# Mutating a nanobody against a blue copper domain protein

The starting design is a 113-residue nanobody (VHH), set mainly against loop residues of a blue (type 1) copper domain-containing protein from Flavobacteriaceae. Every structure and binding change here comes from a computational model, not from measurement.

Target: MISLKTKRLLQFVFVLGIGIPAIAQGTPKKYKVEIRKMKFIPANISVKKGDTIVWINKDFYPHDVTDEKNRAWSSKQFGQNETWSKVITKDEDYFCDLHKTMKGTIRVNK

Starting nanobody: QVQLQESGGGLVQAGGSLRLSCAASGNITVSDDMGWYRQAPGKEREFVAAIYSDGSTYYADSVKGRFTISRDNAKNTVYLQMNSLKPEDTAVYYCASKSLPYWGQGTQVTVSS

The two are predicted to dock like this:
Amino acid sequence: MISLKTKRLLQFVFVLGIGIPAIAQGTPKKYKVEIRKMKFIPANISVKKGDTIVWINKDFYPHDVTDEKNRAWSSKQFGQNETWSKVITKDEDYFCDLHKTMKGTIRVNK
Amino acid sequence: QVQLQESGGGLVQAGGSLRLSCAASGNITVSDDMGWYRQAPGKEREFVAAIYSDGSTYYADSVKGRFTISRDNAKNTVYLQMNSLKPEDTAVYYCASKSLPYWGQGTQVTVSS
């Protein structure tokens, strides 16, 4: 009885559900970095590859999030309560190009 | 609901002074982060000054040394003291809380040469 139901369920899942492992991939997590008082908060964050970081500017000055190594990417300026997001694929060092002492780091957990 | 009301604007000669007030009500308390913006006709809104919850302040370069932001927590009011006013300070001045998107109606400052 259980094996017949399990058999039909597995067969049904097999017919529909070989795509289920791809559909059942966990949703990447979103992390918030707040910009306030000329700082990224938290300034240093660890995430998994594929996670998203959302920066929200809670300061009154416009800010940006810019790749420190070679400026390969940048949010451009965004104002109070505006957001910018990035999917994280590798370790990043970044800064605000308007306020070059404002720095942050992202590390991908292994 | 949340409300910010600016006042104290007016017409003033270059070199003069004005003190703006921003009365907060509803769930806004001025002991949190507060700021001032201004917008001149045909221009984008620009930052003027901020006062943070720890009492520290920050100013746009164009107003630094001339403007002072302060607050009175008992009156739930933020102030902008504007000294040595210039024609380029002519704008509508808005106060803002950390909890945008609320702006007040603003108060007009007109500095004549």

Numbering is sequential along each chain and follows no antibody scheme. The binder's Asp33, Tyr37, Phe47, Ala50 and Ala96 surround target Phe60. In its CDR2 loop, Tyr52 hydrogen-bonds to target Asp59, and Tyr58 rests against target Met38 and Tyr61. Binder Asp33 and Asp54 form salt bridges with target Arg36 and Lys37 respectively, while CDR3 meets target Gln80 and Asn81.

Each variant is made from, and compared with, the template: the best design so far.

## G35L/L100E

How does G35L/L100E affect the bound state? It is predicted to be greatly destabilised.

In the template, CDR1's Gly35 grazes target Phe60, and CDR3's Leu100 lies against target Gln80 and Asn81. The variant cannot be placed reliably, so its contacts are unknown. Leucine may crowd the phenyl ring, though the new glutamate could also be responsible.

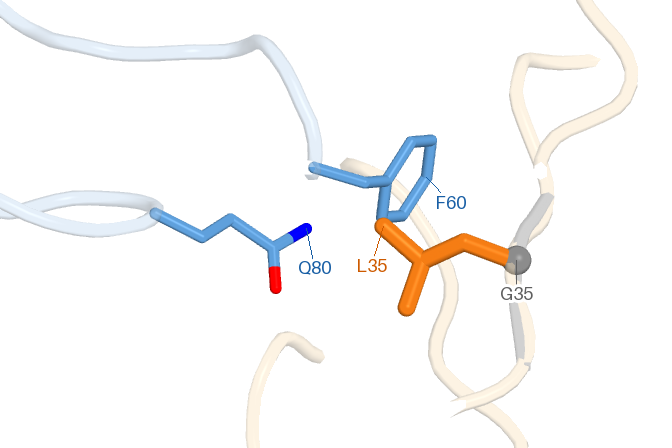
G35L near target Phe60 and Gln80, overlaid on the template's pose, with old side chains gray, new ones orange and target residues blue. Throughout, dashed lines are the polar contacts of just the one model drawn; the discussion ignores those that don't recur across predictions.

## D33V/G35P

Which way does affinity move with D33V/G35P? Sharply downward, in the prediction.

No dependable pose emerges. Valine cannot keep Asp33's salt bridge to target Arg36, and proline may distort the backbone beside target Phe60. Either could account for the loss.

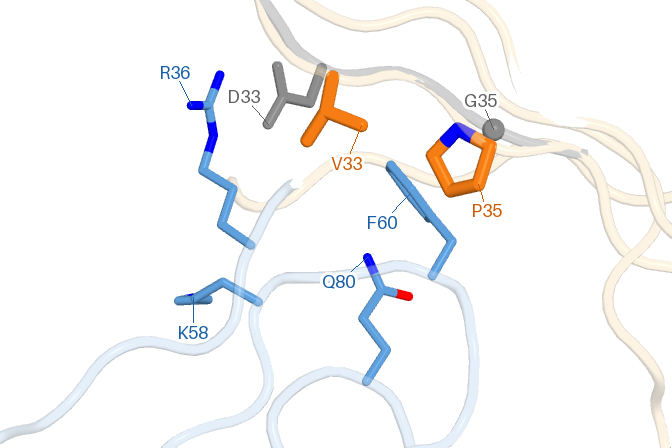
D33V/G35P overlaid on the template's pose, with target Arg36, Lys58, Phe60 and Gln80.

## I28Y/Y52L

Is I28Y/Y52L expected to enhance or reduce affinity? It is expected to reduce it.

CDR1's Ile28 has no lasting contact, whereas Tyr52 leans on target Lys37 and Asp59 and hydrogen-bonds to the latter. Leucine has neither ring nor hydroxyl, making it the likelier cause, although the variant's placement is uncertain.

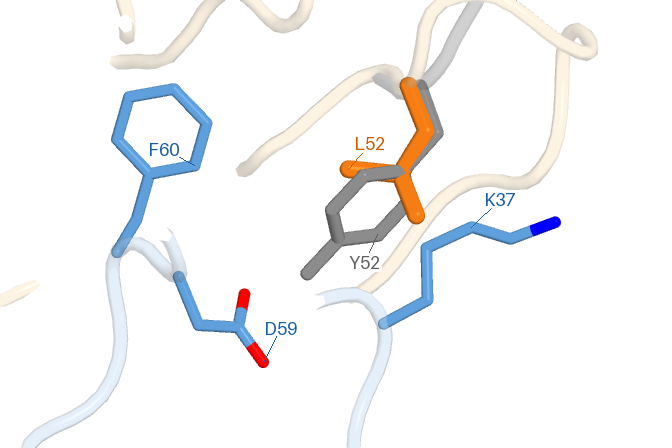
Y52L overlaid on the template's pose, with target Lys37, Asp59 and Phe60.

## D33S/D54I

Does D33S/D54I make the nanobody bind better? No, predicted binding is much worse.

These mutations remove the acids paired with target Arg36 and Lys37, and the model finds no convincing arrangement. Charge pairing probably helps anchor the binder, but the two losses cannot be weighed separately.

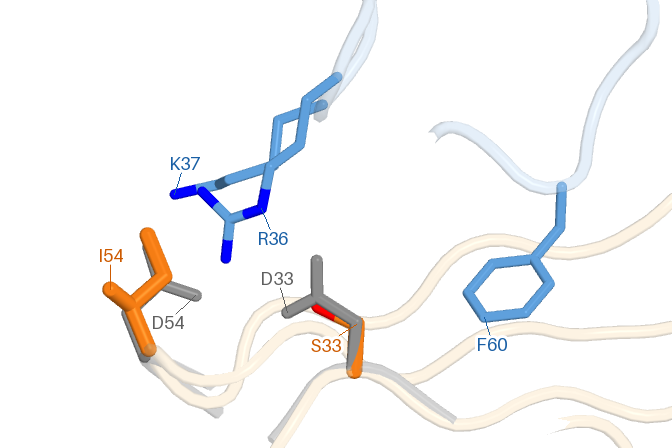
D33S/D54I overlaid on the template's pose, with target Arg36, Lys37 and Phe60.

## Y52G/S97R

Would you expect Y52G/S97R to destabilise the complex? Yes, the model suggests it does.

Glycine strips away the side chain that reaches target Lys37 and Asp59. CDR3's Ser97 bonds to target Gln80 through backbone, which arginine could keep in principle, but it adds bulk and positive charge. With the pose unresolved, both remain suspects.

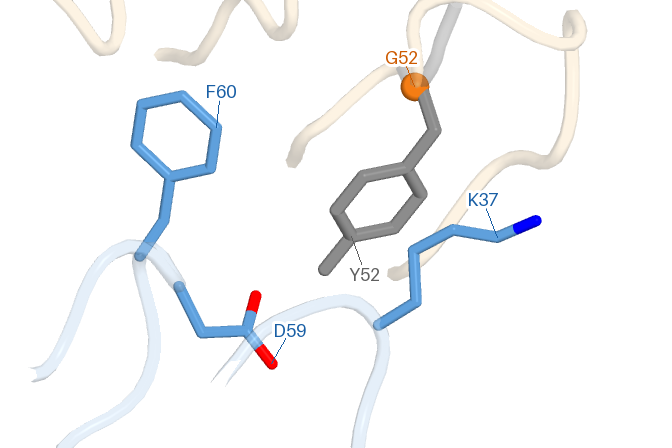
Y52G overlaid on the template's pose, with target Lys37, Asp59 and Phe60.

## Y58D/S99T

How would you characterise the effect of Y58D/S99T on the bound state? It is computed to be far less stable.

A short, charged aspartate is a poor substitute for the ring covering target Met38 and Tyr61. CDR3's Ser99 only brushes target Asn81, so threonine seems the milder change, though there is no trustworthy pose to confirm this.

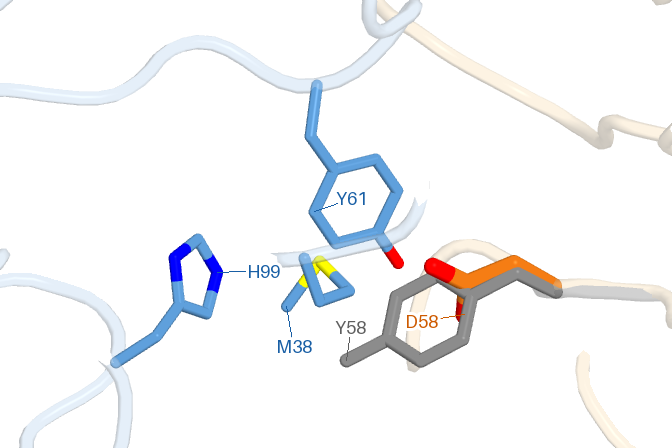
Y58D overlaid on the template's pose, with target Met38, Tyr61 and His99.

## K98R

In which direction does K98R shift affinity? Predicted affinity stays about where it is.

CDR3's Lys98 sits near target Arg36, positive beside positive. Arginine now touches that residue, and binder Ser53 gains a hydrogen bond to target Lys37, but the like charges remain close. The new contacts bring no clear benefit, and the template keeps its lysine.

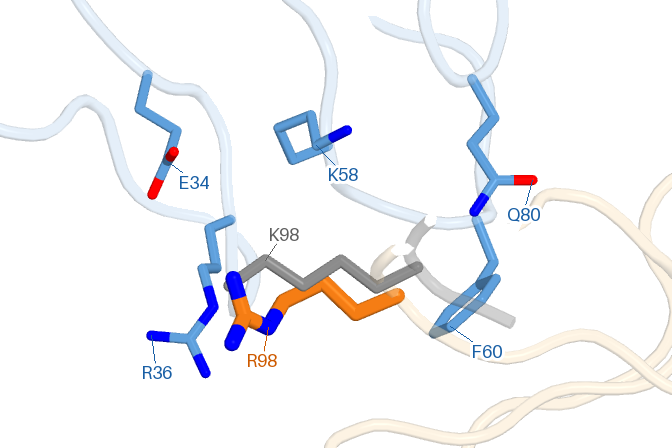
K98R with target Glu34, Arg36, Lys58, Phe60 and Gln80.

## M34F/Y52E

Should M34F/Y52E strengthen or weaken binding? It is expected to weaken it.

CDR1's Met34 has only a glancing contact with target Phe60, and a rigid ring there might disturb the loop. Glutamate replaces Tyr52's hydrogen-bond donor with a negative charge beside target Asp59. The variant has no clear placement, so both explanations are tentative.

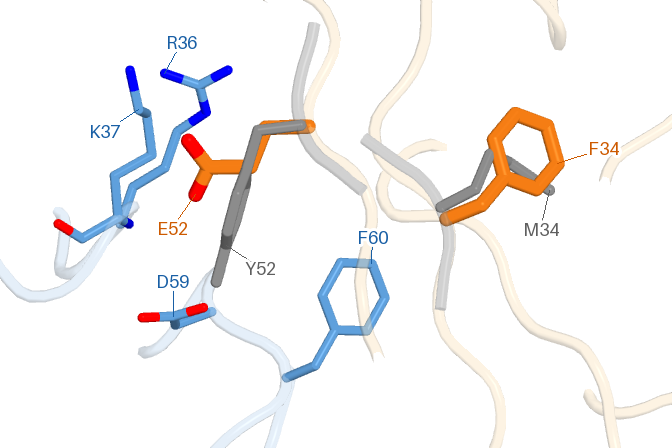
M34F/Y52E overlaid on the template's pose, with target Arg36, Lys37, Asp59 and Phe60.

## D33I/S97H

Is binding any better with D33I/S97H? No, it is predicted to be far worse.

Isoleucine might suit target Phe60, but it offers target Arg36 no countercharge, while histidine adds a ring near target Gln80. The model cannot settle on a pose. Losing Asp33 again accompanies a large drop, though again with a second mutation.

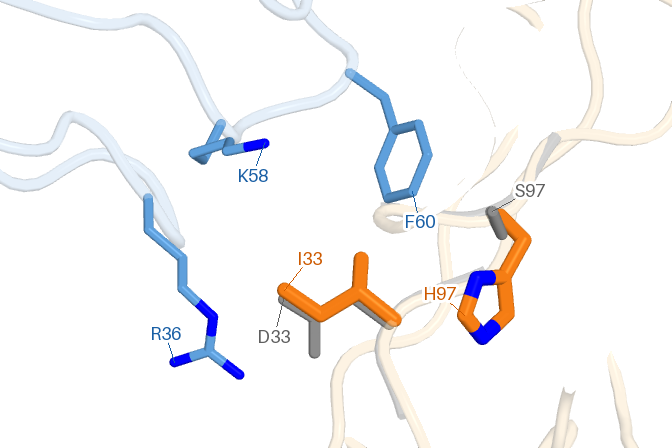
D33I/S97H overlaid on the template's pose, with target Arg36, Lys58 and Phe60.

## S53D/L100G

Is S53D/L100G likely to destabilise the complex? No, the model has it stabilised.

At CDR2 position 53, a hydrogen bond to target Arg36 becomes a salt bridge. Gly100 gives up most of leucine's contact with target Gln80 and Asn81, but binder Lys98 gains a backbone hydrogen bond to Asn81. Binder Tyr37 loses its bond to Gln80.

A second acid at the arginine and a more flexible CDR3 could each help. Both mutations enter the template.

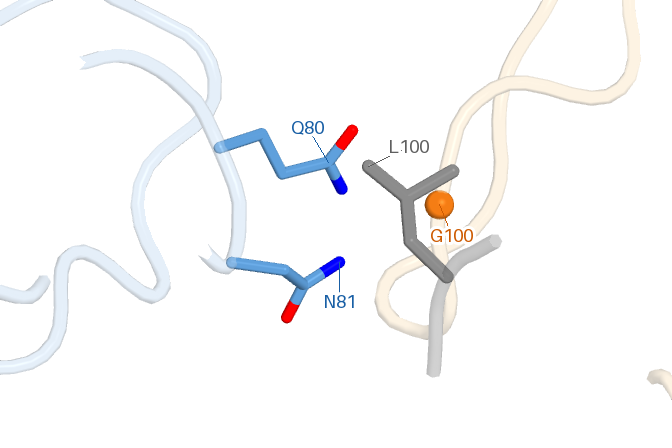
L100G with target Gln80 and Asn81.

## D53Y/A96Y

What does D53Y/A96Y do to the bound state? It is predicted to destabilise it severely.

One tyrosine removes the new salt bridge to target Arg36. The other replaces CDR3's small Ala96 against target Phe60, where a ring may not fit. No credible pose is available to tell these effects apart.

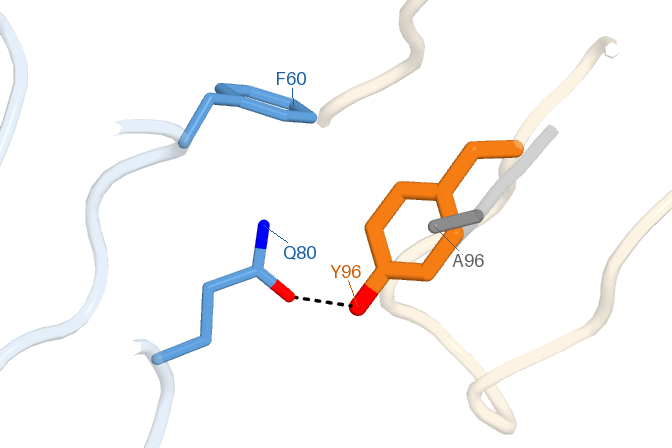
A96Y with target Phe60 and Gln80.

## D33R/P101V

Where does affinity go with D33R/P101V? Steeply downward, by the model's estimate.

Arginine at binder position 33 would face target Arg36, turning attraction into repulsion. CDR3's Pro101 only skims target Gln80, but valine could alter the loop's shape. Charge reversal is the more obvious explanation, though the binder's position is undetermined.

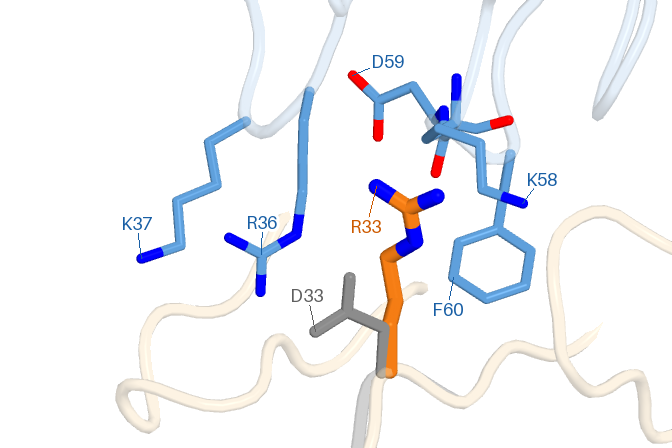
D33R overlaid on the template's pose, with target Arg36, Lys37, Lys58, Asp59 and Phe60.

## M34Q/Y58I

Is M34Q/Y58I expected to raise or lower affinity? It is expected to lower it.

Locally, little changes: Gln34 still grazes target Phe60, and Ile58 still meets target Met38 and Tyr61. Farther away, backbone hydrogen bonds from binder Lys98 and Ser99 to the target's Gln80–Asn81 stretch disappear. The binder may sit slightly differently, but the contacts do not show which mutation is responsible.

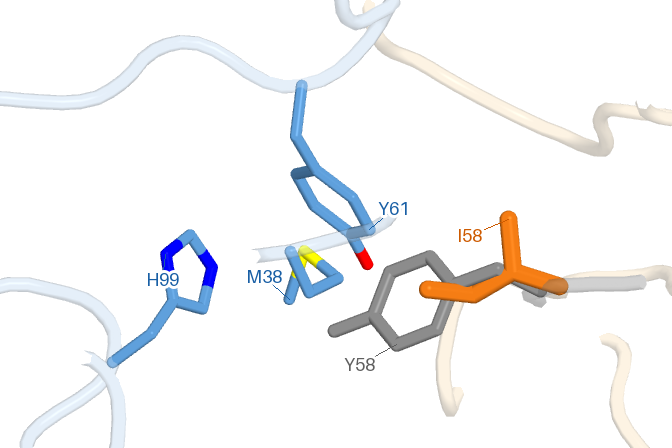
Y58I with target Met38, Tyr61 and His99.

## D33E/Y58W

Does D33E/Y58W improve binding? No, computed binding falls a long way.

Glu33 keeps the salt bridge to target Arg36 and also touches target Lys37. Trp58 holds target Met38 but loses target Tyr61. Binder Asp53 and Asp54 both lose their salt bridges, and binder Lys98 parts from target Lys58. Although each substitution preserves its chemical class, the extra size may push CDR2 out of position.

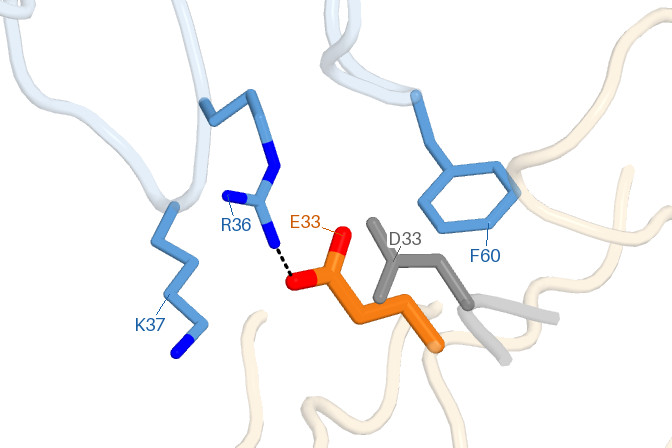
D33E with target Arg36, Lys37 and Phe60.

## Y52L

Would you expect Y52L on its own to destabilise the complex? Yes, and by a wide margin in the model.

Tyr52 lies along target Lys37 and hydrogen-bonds to target Asp59; with leucine, no reliable pose remains. This variant isolates the position. Hydrophobic bulk is apparently not enough, although the roles of ring and hydroxyl are not separated.

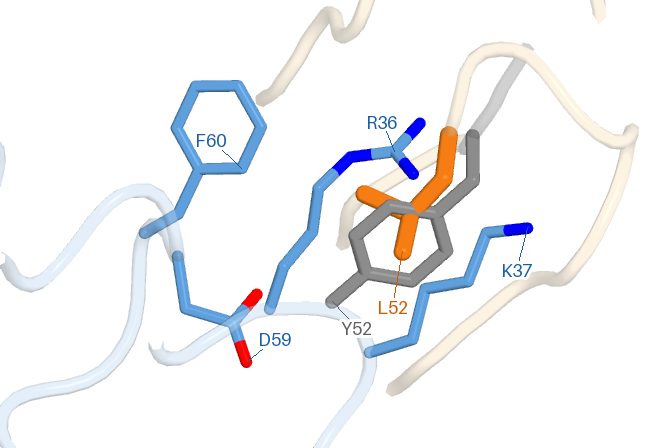
Y52L overlaid on the template's pose, with target Arg36, Lys37, Asp59 and Phe60.

## S56D

How does the bound state respond to S56D? It is predicted to be stabilised.

CDR2's Ser56 scarcely reaches target Lys37. Aspartate settles against it and forms a salt bridge, while binder Tyr52 gains contact with target Arg36. As the only mutation, S56D earns the credit, probably by adding countercharge without sacrificing an important contact. It joins the template.

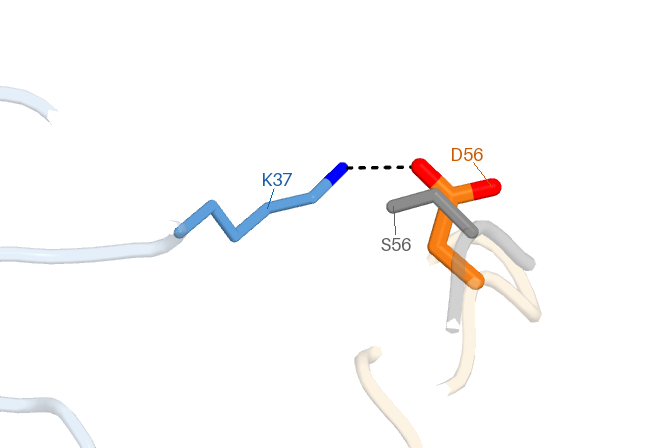
S56D with target Lys37.

## A50L/S97N

Which way does A50L/S97N take affinity? Upward, according to the model.

CDR2's Ala50 touches only target Phe60, whereas leucine also reaches target Tyr61. Asn97 keeps the backbone hydrogen bond to target Gln80, and binder Lys98 no longer sits close to target Arg36. Fuller hydrophobic contact and less repulsion may both contribute. Both mutations are kept.

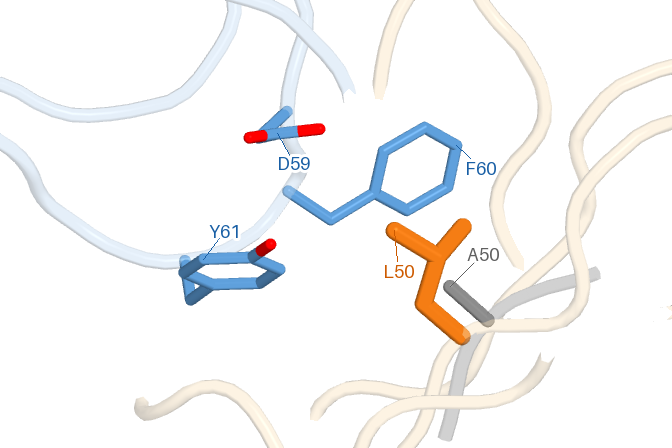
A50L with target Asp59, Phe60 and Tyr61.

## The resulting design

The best design carries A50L/S53D/S56D/S97N/L100G. It is predicted to bind far better than the starting nanobody, and its interface is modelled with confidence.

Final nanobody: QVQLQESGGGLVQAGGSLRLSCAASGNITVSDDMGWYRQAPGKEREFVALIYDDGDTYYADSVKGRFTISRDNAKNTVYLQMNSLKPEDTAVYYCANKSGPYWGQGTQVTVSS

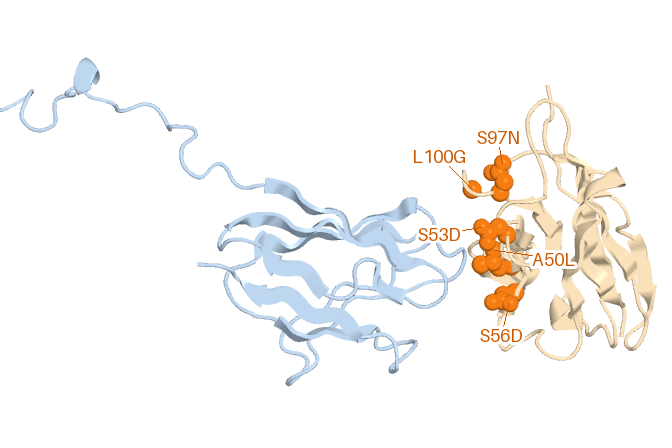
The final complex, with the target pale blue, the binder pale orange and side chains that differ from the start as orange spheres.

## What this target wants from a binder

The predictions favor short acidic side chains facing the target's basic pair: binder Asp33 and Asp53 for Arg36, and Asp54 and Asp56 for Lys37. S56D is the one isolated gain. Every variant replacing Asp33 fares much worse, even with glutamate, though each carries a second mutation.

They also favor a close fit around target Phe60 and Tyr61, supplied by binder Tyr37, Phe47, Leu50 and Ala96. Tyrosine is preferred at binder position 52, which hydrogen-bonds to target Asp59 and Tyr61 in the final model, and probably at 58, over target Met38 and Tyr61.

Target Gln80 and Asn81 are held largely through backbone hydrogen bonds involving binder Asn97 and Lys98, and position 100 needs no large side chain.

On these predictions, avoid replacing Tyr52, removing the acids or adding positive charge opposite target Arg36. Be wary, too, of enlarging binder Gly35 or Ala96 beside target Phe60, although that evidence comes only from paired mutations.